Side-chain changes in a nanobody designed against a bacterial FHA domain

The starting design is a nanobody of 118 residues, modelled with all three of its CDR loops against a bacterial FHA domain-containing protein. Throughout, the structures are computed, and each outcome is a change in binding that has been predicted rather than measured.

The target sequence is: MTNKTLIDEPLKVGEVAAIPGEIDARLQIVAGPDTGKILYLEDPITVLGREDDCHMVLDDPRVSNRHAIVYFAGGEFRARDLNSTNGSLINGSALTECAISDGDDIRVGKTVVRLVVDFRED

The starting nanobody is: QVQLQESGGGLVQPGGSLRLSCAASGSIKRIIETGWYRQVPGKERELVATISDEGNTKFADSARGRFTISRGNAKNTVYLQMNNLKPEDTAVYYCWSLIWSGLISATWGQGTQVTVSS

In silico complex, binder last:
């Protein structure tokens, strides 16, 4: 685990692309008030937050209205904190913007969200 | 289509001030985040400041204490107030926004030149 806090890398969001059809990806809540909730990733950019217009709506008062995004760009999944009031963690470290992989945990408030990535077989 | 237009750049003496504007146009439900970045030729764009839809701000170390970022009274406009400008602030300044307009998308503006003459 690295302790580095990055001042934002160049934004990859301008390179956002559709998630490849052979990839089955989801966000699974593994701790917090919404434990057990699953959202399959279908859009290139997914918003996590308390507002009902977010893709993953969280019932956690420590979560900002629009707290963080998970997105696909440059051939990889990435996460970005949207300057949330309480911040975000990635595997226990401060999250600003970074690549994420299968099994990574994003903490927003008291909620922990796990990225799960599988390859589809038809 | 959502477009961003920067304005307010120009030539200024060291110690001077400029106010950059980033105006978003098009069918917009909400601007989720706006950031200002700058680029010196031959280098990658670097963060200057961001503002969230809740009003939280973040600044690069080089900008902290000299620059402020705010949402304007004008609809869908974000300002970067740059004070005590230095020659090393010379760059093309770009705005970037994460915007809800039916889907969530990210857009860059075309850039505005800031030149701080020695």
């Amino acid at each position: 685990m690295t302790n580095k806090t990055l001042i934002d890398e160049p934004l990859k969001v301008g390179e956002v692309a559709a998630i490849p059809g052979e990839i089955d990806a989801r966000l699974q809540i593994v701790a917090g008030p919404d434990t057990g909730k699953i959202l399959y990733l279908e859009d290139p950019i997914t918003v996590l937050g308390r507002e009902d217009d977010c893709h993953m709506v969280l019932d956690d008062p420590r979560v900002s209205n629009r707290h963080a995004i998970v997105y696909f760009a440059g051939g990889e999944f990435r996460a970005r904190d949207l300057n949330s009031t309480n911040g975000s963690l990635i595997n226990g470290s401060a999250l600003t913007e970074c690549a994420i992989s299968d099994g990574d945990d994003i903490r927003v408030g008291k909620t922990v969200v796990r990225l799960v990535v599988d390859f589809r077989e038809d | 289509q959502v477009q961003l237009q920067e304005s307010g750049g120009g030539l200024v003496q060291p110690g001077g001030s400029l106010r950059l504007s980033c105006a978003a146009s098009g069918s917009i439900k909400r601007i989720i985040e706006t950031g200002w970045y700058r680029q010196v030729p031959g280098k990658e764009r670097e963060l200057v400041a961001t503002i969230s839809d809740e009003g939280n701000t973040k600044f690069a170390d080089s900008a902290r204490g000299r620059f402020t970022i705010s949402r304007g009274n004008a609809k869908n406009t974000v300002y970067l107030q740059m004070n005590n400008l230095k020659p090393e602030d010379t760059a093309v300044y770009y705005c970037w926004s994460l915007i809800w307009s039916g889907l969530i998308s990210a857009t860059w503006g075309q850039g505005t030149q800031v030149t701080v003459s020695s």

Residues are numbered sequentially along each chain, not by an antibody scheme. In CDR1, Arg30 and Ile32 lie against the target's Arg66, while Glu33 forms a salt bridge with the target's Arg80. In CDR2, Asp53 pairs with that same Arg66, and Thr50, Glu54 and Asn56 hydrogen-bond to target loops carrying Ser64, Asn65, Asn83 and Thr85. CDR3 is largely hydrophobic. Its Trp96 and Ala106 meet the target's Leu11 and Val13, its Trp100 rests on the target's own Asp53, and its Leu98 and Ile104 cover strands bearing Ile45, Val47 and Ile69. Each candidate is made from the baseline, the best design so far, and compared with it.

The first candidate carries p.Asn56His in CDR2, and computed binding stays about the same. Asn56 hydrogen-bonds to the backbone of the target's Asn83 and to Thr85. Histidine keeps the backbone bond but only packs against Thr85. Its ring nitrogens appear to be an adequate substitute for the amide, though no improvement, and the baseline is unchanged.

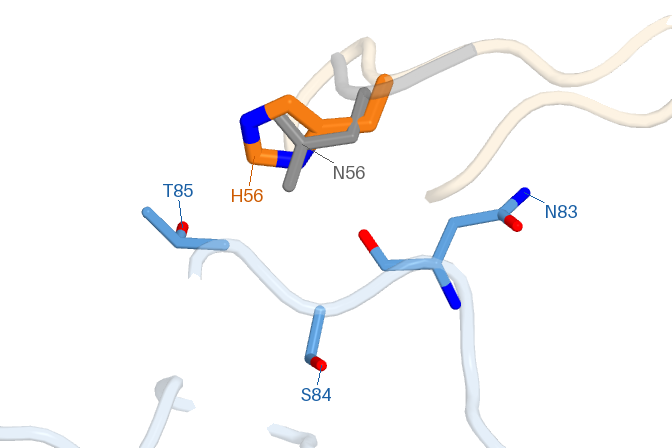
The p.Asn56His site, with the old side chain in gray, the new one in orange, and target residues Asn83, Ser84 and Thr85 in blue. Each close-up shows one of several predicted models, with close polar atoms joined by dashes; the text counts only contacts that most of the models share.

With p.Arg30Lys in CDR1, computed binding again holds level. Arginine packs against the target's Arg66 despite their like charges. Lysine gives up the packing and leaves a positive charge in the same neighbourhood, so that packing seems to contribute little. Arg30 stays.

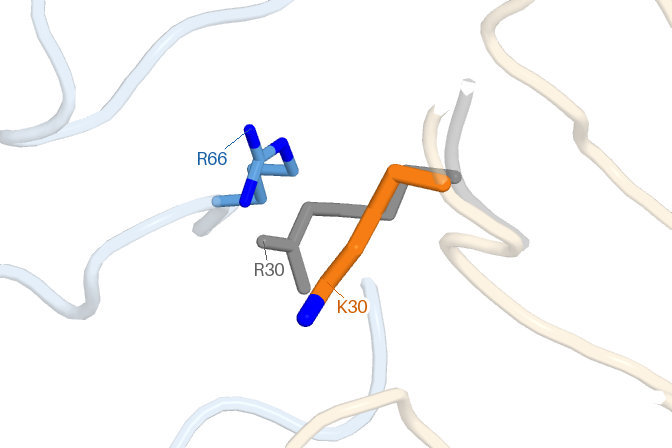
The p.Arg30Lys mutation beside the target's Arg66.

Computed binding goes down for p.Asp53Glu + p.Ile104Leu. The first mutation lengthens the CDR2 acid that pairs with the target's Arg66, and the second reshapes the CDR3 side chain lying on the target's Ile45 and Val47. Both sound conservative, yet the complex is no longer placed reliably. This candidate alone cannot show which is responsible, and neither is kept.

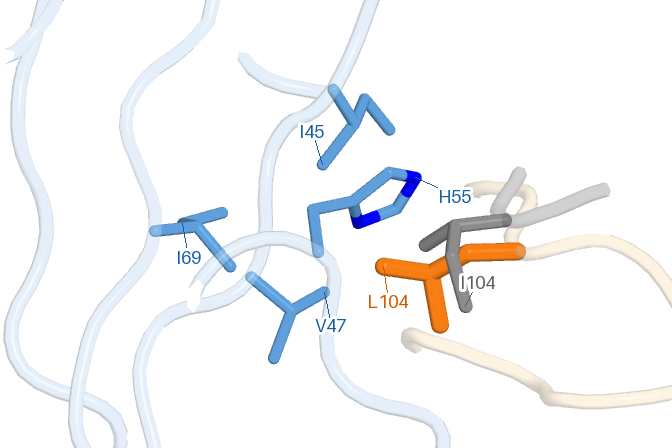
The p.Ile104Leu mutation with target residues Ile45, Val47, His55 and Ile69.

The pair p.Arg30Asn + p.Thr57Ile sends computed binding sharply down. A short, neutral amide replaces the arginine beside the target's Arg66, and a hydrophobic residue replaces a CDR2 threonine that only grazes the target's Asn83. Removing a like charge might seem helpful, but no dependable binding arrangement emerges. The loss cannot be assigned to either mutation, and both are discarded.

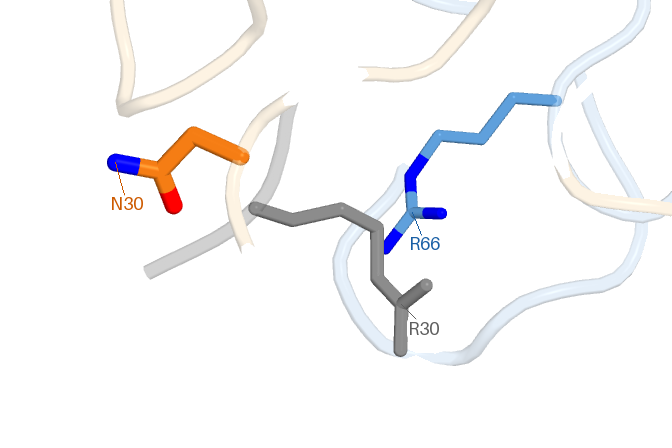
The p.Arg30Asn mutation next to the target's Arg66.

For p.Ser52Arg in CDR2, computed binding goes down steeply. The small serine sits against the target's Asn83, whereas the arginine variant has no well-defined position on the target. A long, positive side chain may be too bulky here, and it could also be repelled by the target's nearby Arg66. The baseline stands.

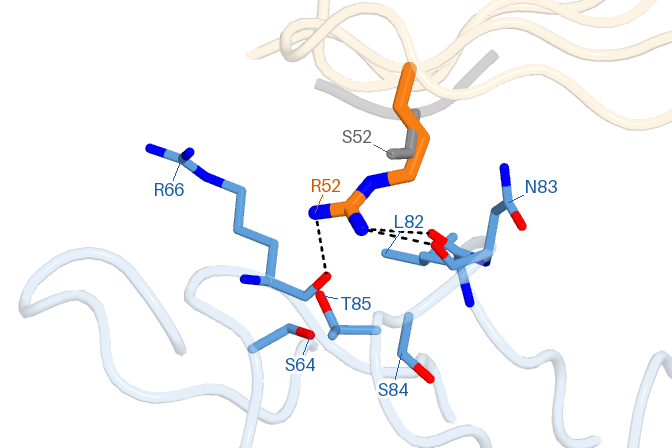
The p.Ser52Arg mutation among target residues Ser64, Arg66, Leu82, Asn83 and Thr85.

Next comes p.Asp53Gly, for which computed binding also goes far down. Glycine removes the carboxylate that forms a salt bridge with the target's Arg66, and the modelled docking becomes uncertain. The charge pair probably helps to anchor CDR2, although the added flexibility of glycine may contribute to the loss. The aspartate is retained.

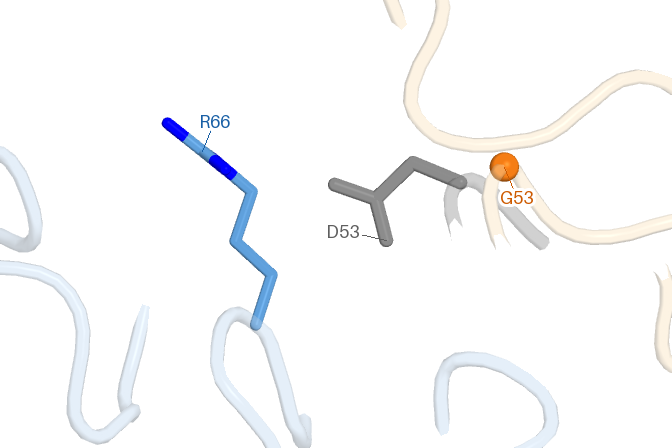
The p.Asp53Gly mutation opposite the target's Arg66.

The CDR1 mutation p.Ile32Thr leaves computed binding essentially unchanged. Threonine is smaller and more polar than isoleucine but is likewise branched at the beta carbon, and it still packs on the target's Arg66. Elsewhere, the binder's Trp100 gains contact with the target's His55. Position 32 apparently need not be strictly hydrophobic, but without a gain the baseline keeps Ile32.

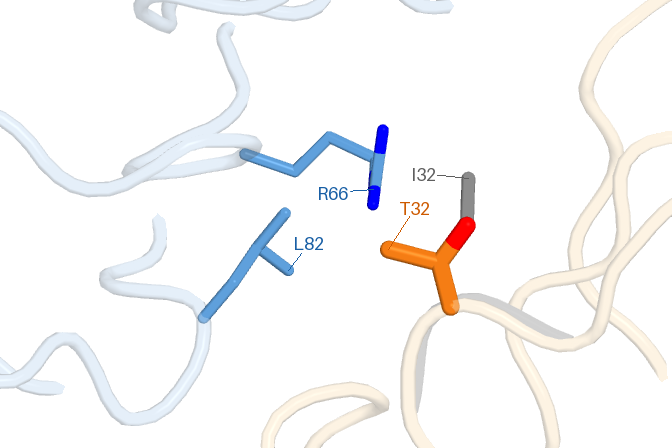
The p.Ile32Thr mutation with the target's Arg66 and Leu82.

Under p.Arg30Pro, computed binding goes down. Proline removes both the like charge and the packing beside the target's Arg66, and the nanobody's placement becomes doubtful. Since lysine loses that packing harmlessly, a likelier cause is that proline constrains the CDR1 backbone, or that the site prefers a long side chain. The mutation is dropped.

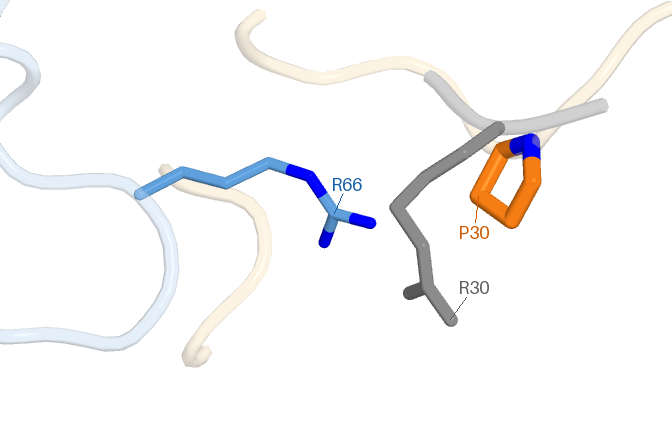
The p.Arg30Pro mutation alongside the target's Arg66.

Tested alone, p.Ile104Leu makes computed binding go down. Isoleucine packs on the target's Ile45 and Val47, while its isomer gives no trustworthy model of the interface. Leucine branches one carbon farther from the backbone, which suggests that shape matters on these strands as well as hydrophobicity. This mutation could by itself account for the earlier loss in combination with Glu53. Ile104 remains.

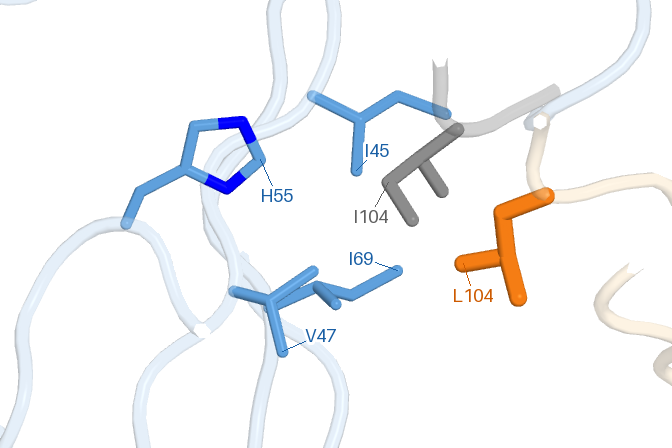
The p.Ile104Leu mutation over the target's Ile45, Val47, His55 and Ile69.

With p.Ile104Val, computed binding goes up by a large margin. Valine keeps the beta branch and the packing on the target's Ile45 and Val47 while shedding one carbon, and the binder's neighbouring Leu103 now packs on the target's Asp43. A plausible reading is that the shorter side chain lets CDR3 settle more comfortably against the strands. This candidate becomes the baseline.

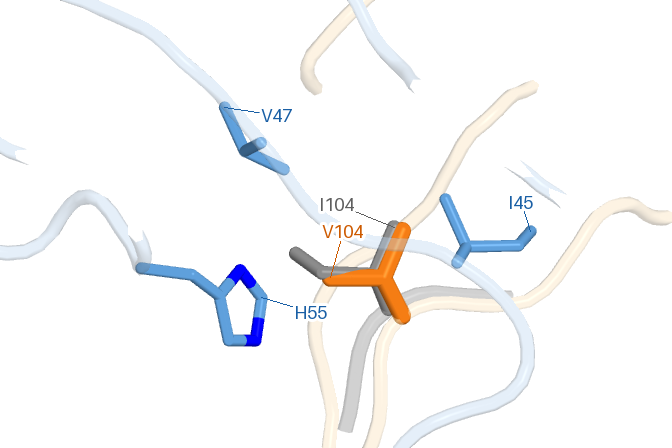
The p.Ile104Val mutation with the target's Ile45, Val47 and His55.

Combining p.Asn56Ser + p.Ala106Gly takes computed binding down. Serine still hydrogen-bonds with the target's Asn83 but loses the bond to Thr85. Glycine lacks the methyl group that rested on the target's Val13 and hardly reaches that residue or Leu11. The binder's Leu98 also loses a contact that it makes in the baseline with the target's Ile45. Either mutation could be at fault, and neither is carried forward.

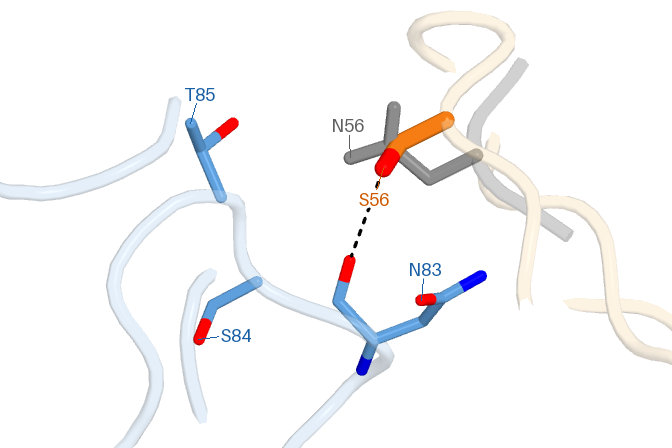
The p.Asn56Ser mutation near the target's Asn83, Ser84 and Thr85.

Computed binding goes down heavily with p.Val104Glu. A carboxylate replaces the small hydrocarbon group on the target's Ile45 and Val47, and the model no longer settles on a credible complex. Burying a charge against nonpolar side chains costs it its water without supplying a partner, which probably explains the loss. Val104 stays.

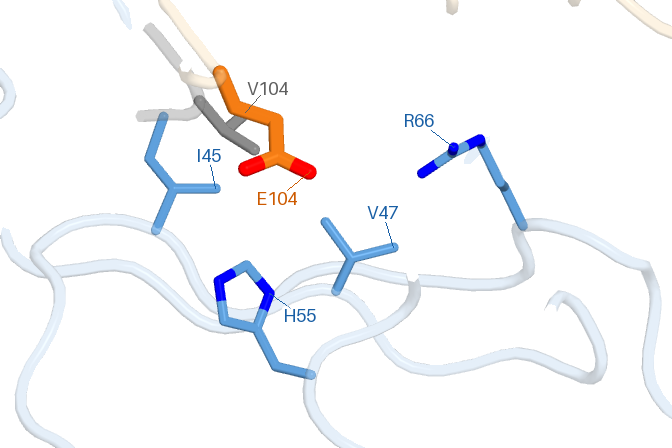
The p.Val104Glu mutation with target residues Ile45, Val47, His55 and Arg66.

For p.Leu103Ile + p.Val104Leu, computed binding goes a long way down. Ile103 makes no lasting contact where leucine touched the target's Asp43, and Leu104 packs on the target's Ile45 and Ile69, leaving Val47. The binder's Leu98 loses both Ile45 and Ile69, and its Trp100 leaves the target's Asp53. New contacts from the binder's Ile32 to Leu82 and Trp96 to Pro10 do not compensate. Leu104 may be displacing Leu98, in keeping with its earlier result, but Ile103 could share the blame. The pair is rejected.

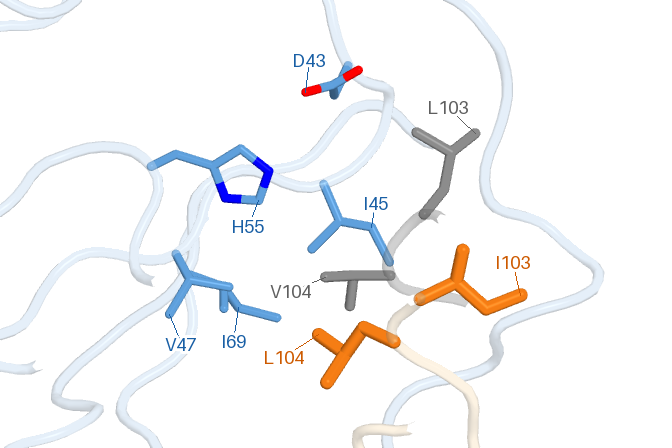
The p.Leu103Ile + p.Val104Leu mutations with the target's Asp43, Ile45, Val47, His55 and Ile69.

The candidate p.Asp53Ala + p.Ser105Arg sees computed binding go down. Alanine cannot form the salt bridge with the target's Arg66, and the binder's adjacent Glu54 loses its hydrogen bond to the target's Asn65. In CDR3, Arg105 only brushes the target's Ile45, as serine did. The missing salt bridge is the likelier cause given the glycine result, though this pair does not isolate it. The baseline is unchanged.

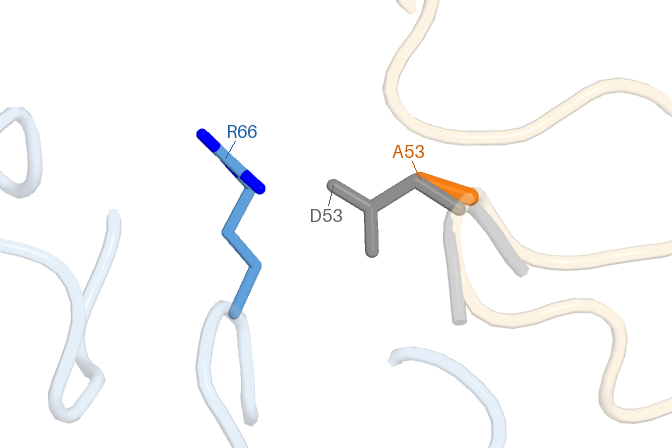
The p.Asp53Ala mutation facing the target's Arg66.

With p.Asn56Tyr, computed binding goes down as well. Tyrosine keeps a hydrogen bond to the target's Thr85 but loses the one to the backbone of Asn83, the reverse of the trade that histidine made without penalty. This suggests that the link to Asn83 matters more and that the large ring is poorly suited to preserving it. Asn56 is kept.

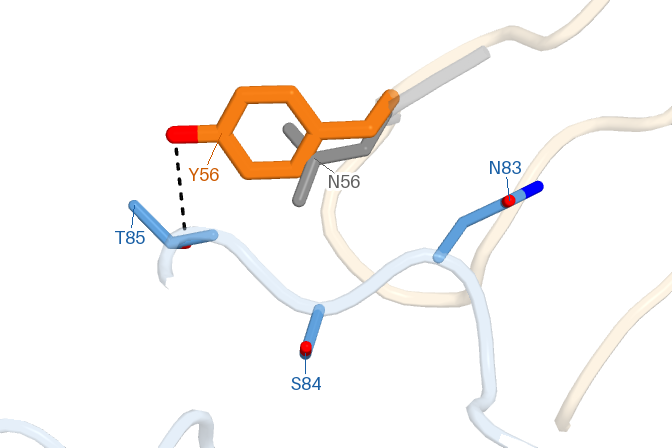
The p.Asn56Tyr mutation beside the target's Asn83, Ser84 and Thr85.

Making p.Trp96Ser at the base of CDR3 brings computed binding down. In the baseline, the indole ring spans the target's Leu11, Val13 and Arg80. Serine has no consistent contact with the target, and the binder's Leu98 also slips off the target's Ile45. The broad ring appears both to cover this patch and to support nearby packing, and it stays.

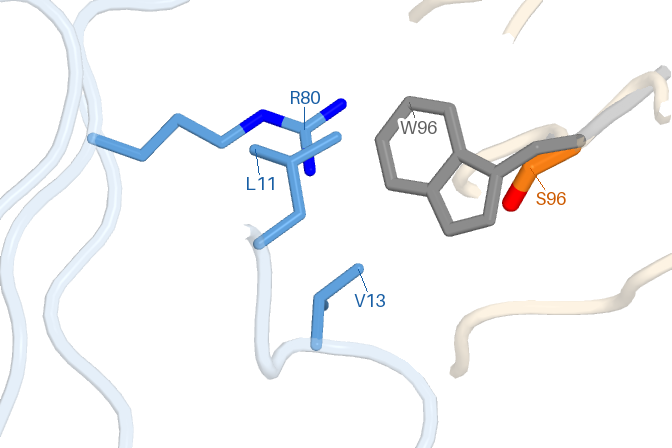
The p.Trp96Ser mutation with the target's Leu11, Val13 and Arg80.

Computed binding goes up with p.Glu33Leu in CDR1. The salt bridge to the target's Arg80 disappears, and leucine packs against Arg80, Leu82 and Asn83. Elsewhere, the binder's Ile32 reaches the target's Leu82, the backbone of its Thr50 hydrogen-bonds to Asn83, and its Lys58 forms a salt bridge with the target's Asp81. Arginine has a hydrocarbon stem as well as a charged tip, so this site may reward nonpolar packing more than charge pairing. The candidate becomes the baseline.

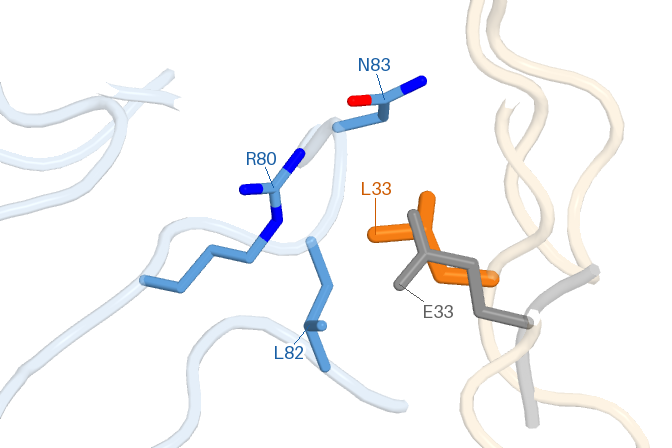
The p.Glu33Leu mutation against the target's Arg80, Leu82 and Asn83.

After p.Asn56Gly, computed binding barely moves. Glycine gives up the asparagine's packing and side-chain hydrogen bonds at the target's Asn83 and Thr85, but its own backbone still bonds to Asn83. In this baseline the side chain thus seems dispensable, and tyrosine remains the only replacement with no hydrogen bond to Asn83. As nothing is gained, Asn56 stays.

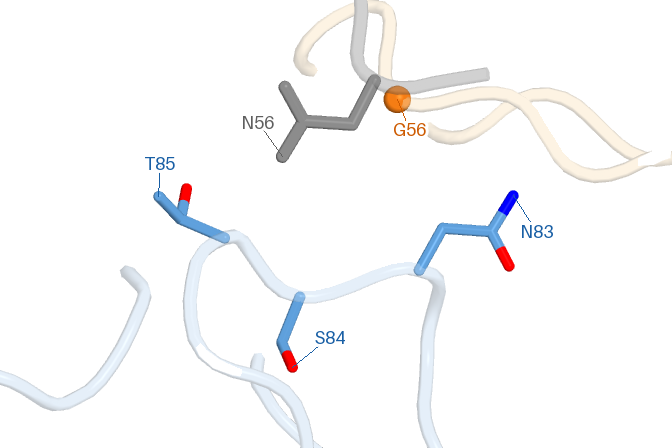
The p.Asn56Gly mutation with target residues Asn83, Ser84 and Thr85.

For p.Ser52Asn + p.Leu98Ile, computed binding goes up. In the baseline, Ser52 scarcely touches the target's Leu82 and Asn83, whereas asparagine hydrogen-bonds to the backbone of both and packs on Asn83. Ile98 gives up leucine's packing on the target's Ile45 and Ile69 and only skims Ile69, Arg80 and Leu82. The binder's Trp96 regains contact with the target's Arg80, while its Trp100 loses a contact with His55. The new hydrogen bonds offer a plausible explanation, but neither mutation is tested alone. Both enter the baseline.

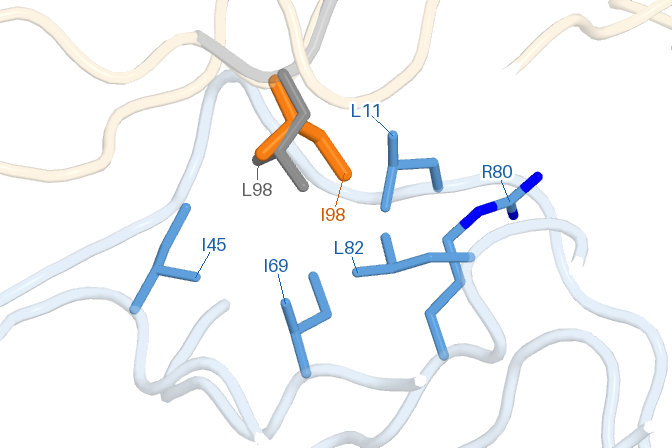
The p.Leu98Ile mutation among the target's Leu11, Ile45, Ile69, Arg80 and Leu82.

The best design overall is therefore p.Glu33Leu + p.Ser52Asn + p.Leu98Ile + p.Ile104Val. Its computed binding is far above that of the starting nanobody, and its interface is predicted with confidence.

Its sequence is: QVQLQESGGGLVQPGGSLRLSCAASGSIKRIILTGWYRQVPGKERELVATINDEGNTKFADSARGRFTISRGNAKNTVYLQMNNLKPEDTAVYYCWSIIWSGLVSATWGQGTQVTVSS

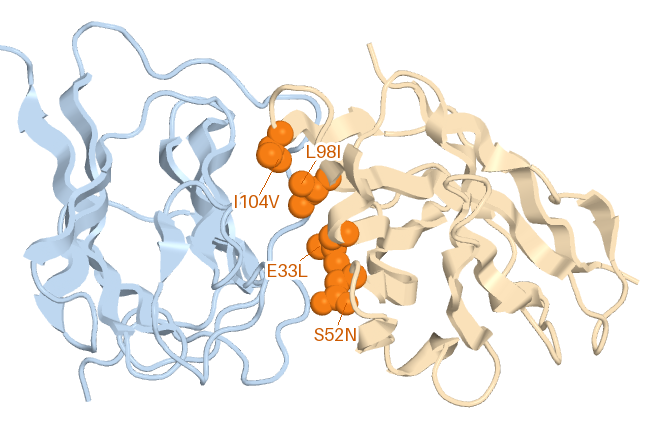
The final complex, with the target in pale blue, the nanobody in pale orange, and the side chains that differ from the start as orange spheres.

On this target, the predictions favor closely fitted hydrophobic packing next to a polar CDR2. Binder position 104 does best with a small, beta-branched valine on the target's Ile45 and Val47. Position 96 suits a broad tryptophan across the target's Leu11, Val13 and Arg80, and position 33 prefers leucine to glutamate against Arg80, Leu82 and Asn83. Position 53 is well served by an aspartate facing the target's Arg66. The target loop from Asp81 to Thr85 takes hydrogen bonds from the binder's Thr50, Asn52 and Asn56 and a salt bridge from its Lys58, although the evidence for Asn52 is shared with Ile98.

The predictions leave some freedom for lysine at binder position 30, threonine at 32, and histidine or glycine at 56. They disfavor leucine or glutamate at 104, serine at 96, arginine at 52, tyrosine at 56, proline at 30, and removal of the acidic side chain at 53.